Target, a four-helix bundle protein from the Bacteroidota/Chlorobiota group: MAISKSSNLEQRLIEFCVLLAELIPELPQTRIGNYIADHLVRSGFSPSFNYAEAQDAESRHDFIHKLKVVLKELRESLVALKITYRLHLVKSEVKVVAAIKETNELVSIFVASVRTARSHSGPKSDS

Starting design, a 63-residue minibinder: MRFRITRESFRRVARSRAEEYRRRLRSGEFEGNPGRRRRFLRSYAGFLRIFLEILRALERRAR

The target site was largely helical, with a hydrophobic stretch (I14, V18, A21, P25, V41, F45, F49) bordered by acidic residues (E10, E22, E53, D56, E58). The binder laid two helices against it and served as the first lead. All structures and binding effects described here were computed, and none was measured.

## Candidate 1

The bottom line on R2→M with R17→L was much poorer predicted binding. In the lead, loop residue R2 had touched target P25 and hydrogen-bonded to the backbone of target L27. R17, in the first helix, had lain against target F49, hydrogen-bonded to N50 and formed a salt bridge with E53. Neither new side chain could supply such polar bonds. No reliable complex emerged, and the blame could not be apportioned.

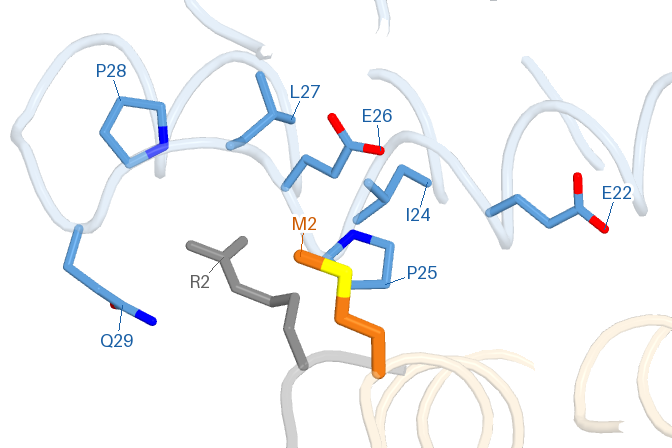
R2→M overlaid on the earlier pose near target P25 and L27, with the old side chain gray, the new one orange and target residues blue. These views use one predicted model apiece and draw its polar contacts as dashes; the text goes by what most predictions agree on, which may be fewer bonds.

## Candidate 2

With F47→M and I50→Y, computed binding deteriorated sharply. Both positions lay in the second helix, where F47 had met target F49 and I50 had nestled among target E10, S48, F49 and A52. Tyrosine may have been too bulky for that niche, although the modelled placement was too uncertain to show it.

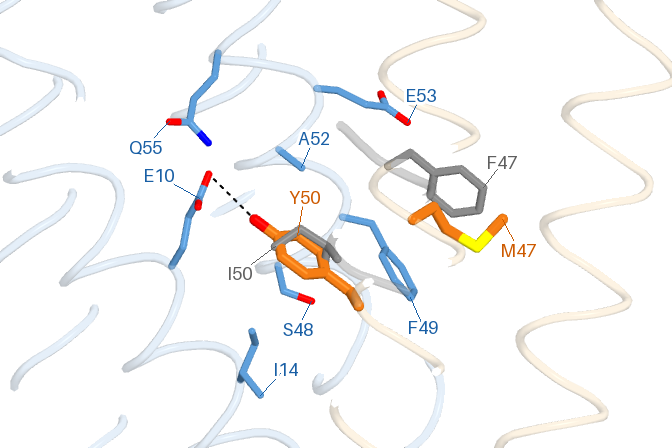
I50→Y and F47→M near target E10, S48, F49 and A52.

## Candidate 3

Per the model, R17→E, I50→L and I54→A together probably lowered affinity a great deal. No dependable pose was found. Glutamate would have set a negative charge beside target E53, leucine reshaped the side chain facing target A52, and alanine was probably too short to replace I54 against target I14, C17 and F49. Any of these could have contributed.

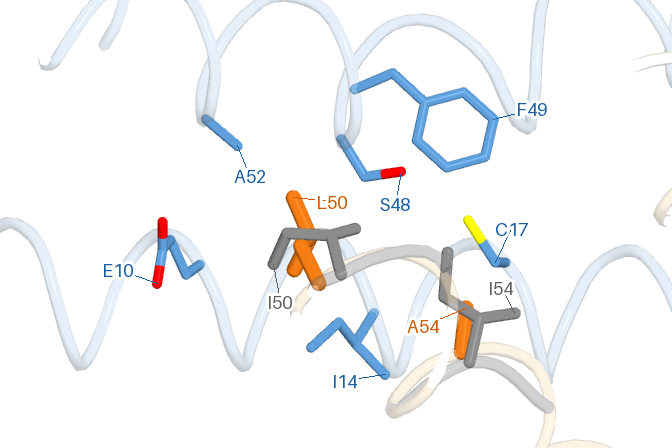
I50→L and I54→A overlaid on the earlier pose near target I14, C17, F49 and A52.

## Candidate 4

For R39→P with L58→E, the prediction was far weaker binding. R39 had hydrogen-bonded to the backbone of target A57, and L58 had rested on target V18. Proline could have distorted the second helix, while glutamate brought charge to a hydrophobic contact. The candidate could not be placed with confidence, and the starting design remained the lead.

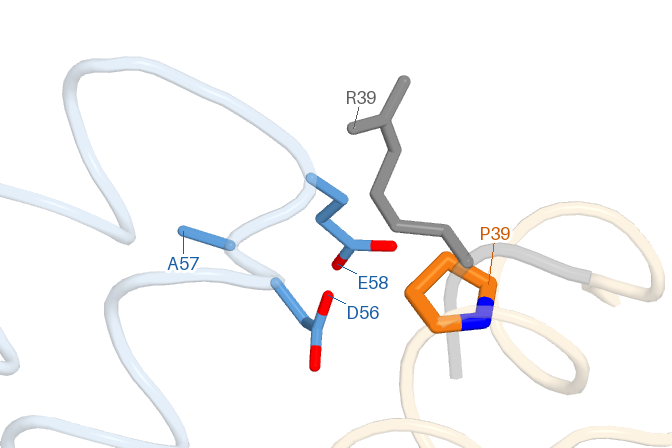
R39→P near target D56, A57 and E58.

## Candidate 5

With R39→K, S43→A and F47→M, predicted binding improved, and all three were carried forward. K39 gave up the bond to target A57 and only grazed that loop. A43 settled against target E53, while M47 kept the contact with target F49 and also reached E53. Closer packing may have outweighed the lost bond, though no replacement was isolated. The acceptance of M47 pointed to I50→Y as the likelier problem in candidate 2.

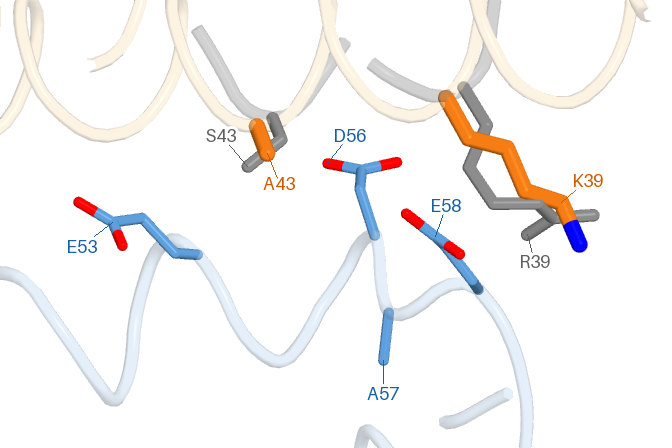
R39→K and S43→A near target E53, D56, A57 and E58.

## Candidate 6

According to the model, R42→H probably lowered affinity. In the second helix, histidine still touched target D56 but lost the salt bridge that arginine had made. Being shorter and mostly uncharged at neutral pH, it was presumably a poorer partner for the carboxylate.

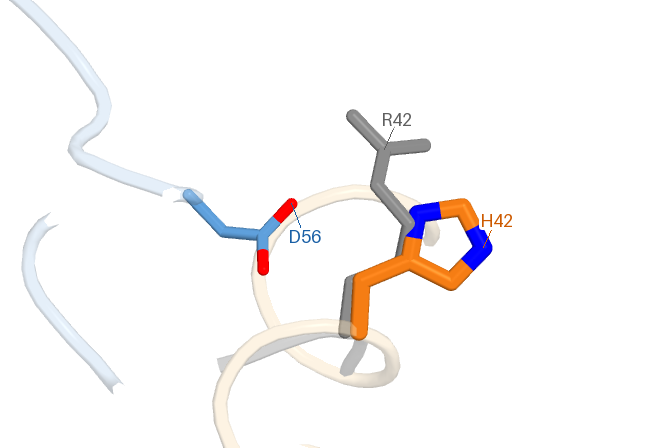
R42→H beside target D56.

## Candidate 7

The net result of R36→K, G46→A and R61→T was essentially unchanged predicted binding. K36 preserved the salt bridge to target E58, and A46 added packing on target A52. T61 largely withdrew from target V18 and lost the salt bridge to E22. Gains and losses may have cancelled, and the current lead was retained.

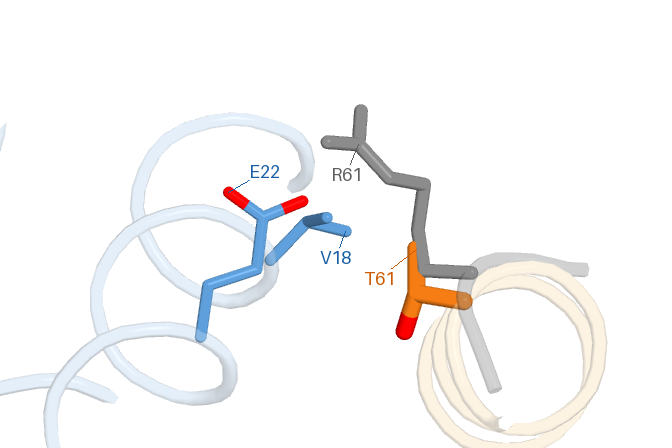
R61→T near target V18 and E22.

## Candidate 8

With A14→P and A57→L, modelled binding fell below that of the current lead. P14 made closer contact with target F49, and L57 with target V18. However, binder R2 slipped off target P25, and binder E53 lost its hydrogen bond to target Q11. Those losses, or strain from proline within the first helix, may have outweighed the added packing.

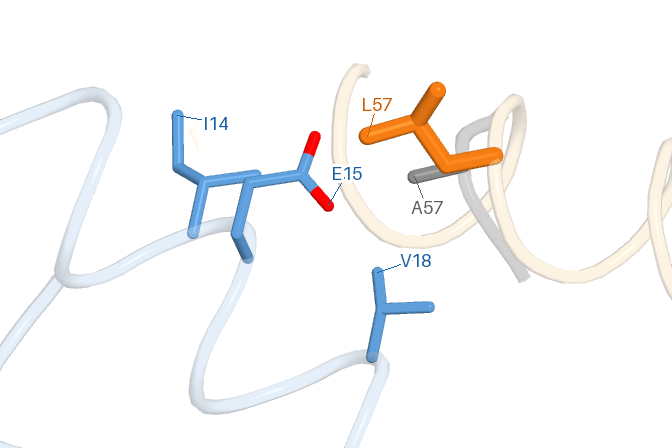
A57→L near target I14, E15 and V18.

## Candidate 9

By the model's estimate, R17→F with Y21→L probably cut affinity severely. Both original residues had bonded to target E53 from the first helix, and R17 also to target N50. The hydrophobic replacements could do neither, which plausibly explained why no trustworthy pose remained.

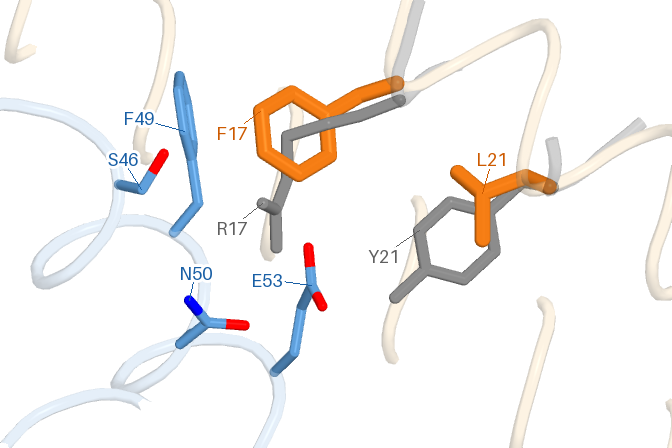
R17→F and Y21→L overlaid on the earlier pose near target F49, N50 and E53.

## Candidate 10

The verdict on R2→S was stronger predicted binding, making this candidate the current lead. Serine surrendered hydrogen bonds to target L27 and N34 and scarcely reached P25. In exchange, binder M1 packed against target I24 and binder F3 against target A21, while binder E29 moved away from the like-charged target E58. The smaller side chain may have let the N-terminus settle onto the hydrophobic surface.

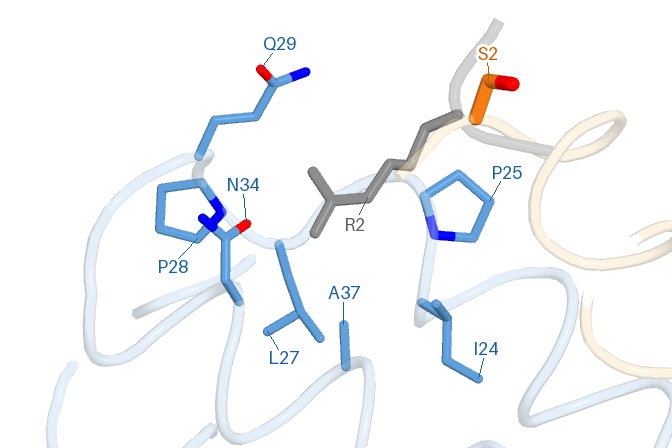
R2→S near target I24, P25, L27 and N34.

## Candidate 11

With F10→Y and R61→M, computed binding deteriorated. Y10 still met target F45 and F49 but brought a hydroxyl into nonpolar surroundings. M61 traded the salt bridge to target E22 for packing on A21 and E22, and binder F3 lost contact with target A21. The contacts did not reveal which replacement was responsible.

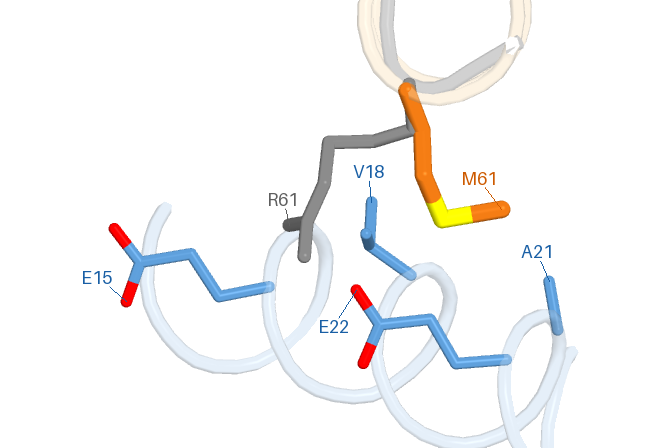
R61→M near target V18, A21 and E22.

## Candidate 12

The model indicated that M1→P, R42→H and E53→P probably reduced affinity greatly. P1 abandoned target I24 and V41, H42 again lacked the salt bridge to target D56, and P53 kept only a faint contact with target I14. Binder F3, T6 and A43 also lost packing. The prolines probably compounded the histidine's known cost, with P53 liable to disrupt the second helix.

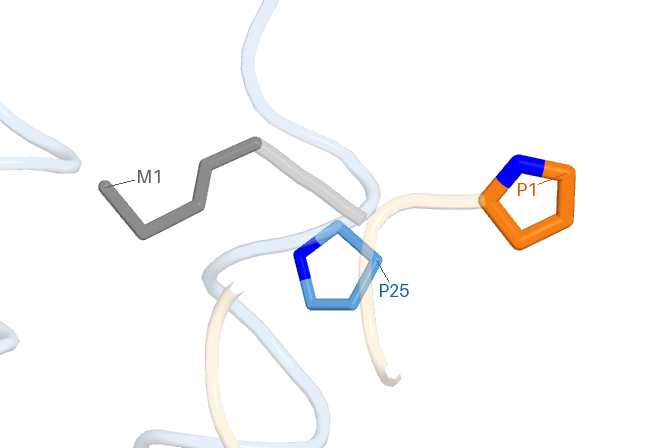
M1→P near target P25, with the old binder overlaid on the new pose.

## Candidate 13

The outcome for R17→Q alone was far poorer predicted binding. No convincing pose survived. Glutamine could still form hydrogen bonds, but it lacked the charge and reach with which arginine had engaged target F49, N50 and E53. This suggested that losing R17 could by itself have accounted for candidates 1, 3 and 9.

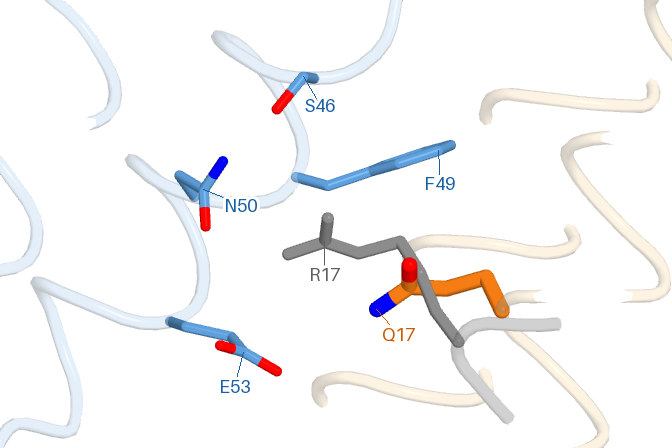
R17→Q near target F49, N50 and E53.

## Candidate 14

With R36→L and E53→H, predicted binding dropped steeply. L36 touched target E58 without a salt bridge, although binder R24 formed one instead and binder E29 drew near the same acid. H53 stayed on target I14 and removed a like-charge pairing with target E10. These mixed changes did not explain so large a decline.

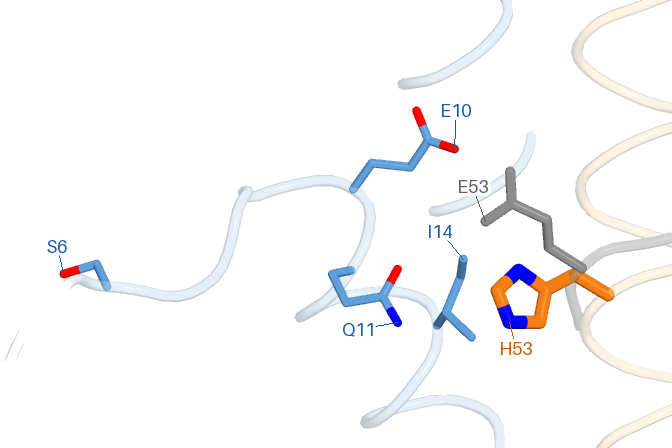
Binder E53→H near target E10, Q11 and I14.

## Candidate 15

Per the model, F10→V with V13→M probably boosted affinity, and both were kept. In the first helix, V10 retained target F45 but released F49. Where V13 had hardly reached the target, M13 spread across its R42, F45, S46 and F49. Binder I54 also gained packing on target F45 and F49, although binder T6 and S9 lost contacts. Shrinking one side chain may have made room for its flexible neighbor a turn away.

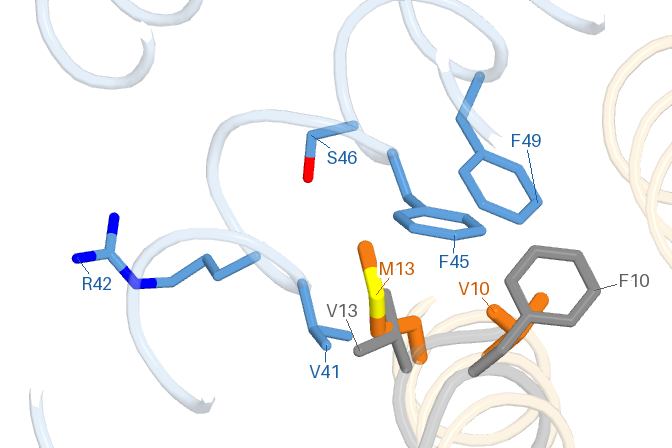
V13→M and F10→V near target R42, F45, S46 and F49.

## Candidate 16

The bottom line on T6→I with R61→L was improved predicted binding, and both were adopted. T6 had touched only target F45, whereas I6 also covered A21, I24 and P25. L61 gave up salt bridges to target E15 and E22 but packed on V18, A21 and E22. Fuller hydrophobic coverage probably paid for the lost charge pairs, though the separate contributions were unknown.

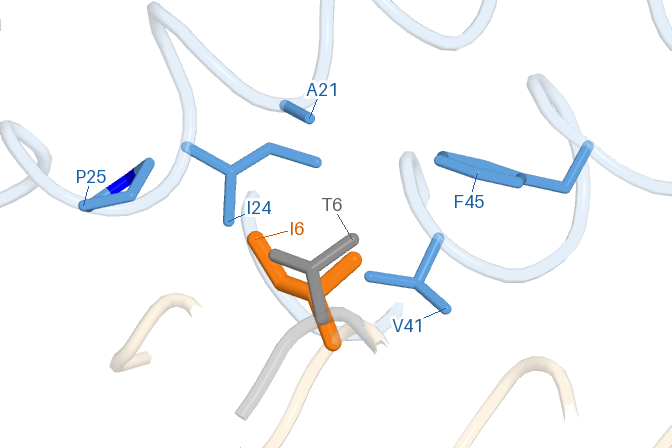
T6→I near target A21, I24, P25 and F45.

## The resulting design

Candidate 16 was the best overall, with a confidently modelled interface and far better predicted binding than the start. It carried R2→S, T6→I, F10→V, V13→M, R39→K, S43→A, F47→M and R61→L.

Final sequence: MSFRIIRESVRRMARSRAEEYRRRLRSGEFEGNPGRRRKFLRAYAGMLRIFLEILRALERLAR

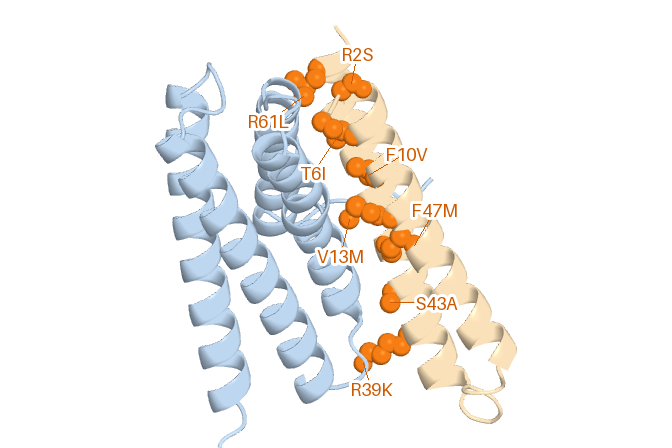
The whole final complex, with the target pale blue, the binder pale orange and side chains that differ from the start as orange spheres.

## What the target wanted

The predictions favored well-fitted nonpolar side chains over the hydrophobic stretch. Binder M1, F3, I6 and L61 covered the region around target A21 and I24, helped by a small serine at binder position 2. Binder V10, M13, M47, I50, F51 and I54 surrounded target F45 and F49.

At the acidic border, the predictions favored arginine at binder position 17, facing target N50 and E53, and at position 42, facing target D56. Binder Y21 and a positive residue at position 36 also held polar contacts, though neither was tested alone. The arginines at positions 2, 39 and 61 proved replaceable.

The clearest changes to avoid were replacing R17 and putting histidine in place of R42. Evidence from combined replacements also argued against proline within the helices, tyrosine at binder positions 10 and 50, alanine at 54 and a negative charge at 58.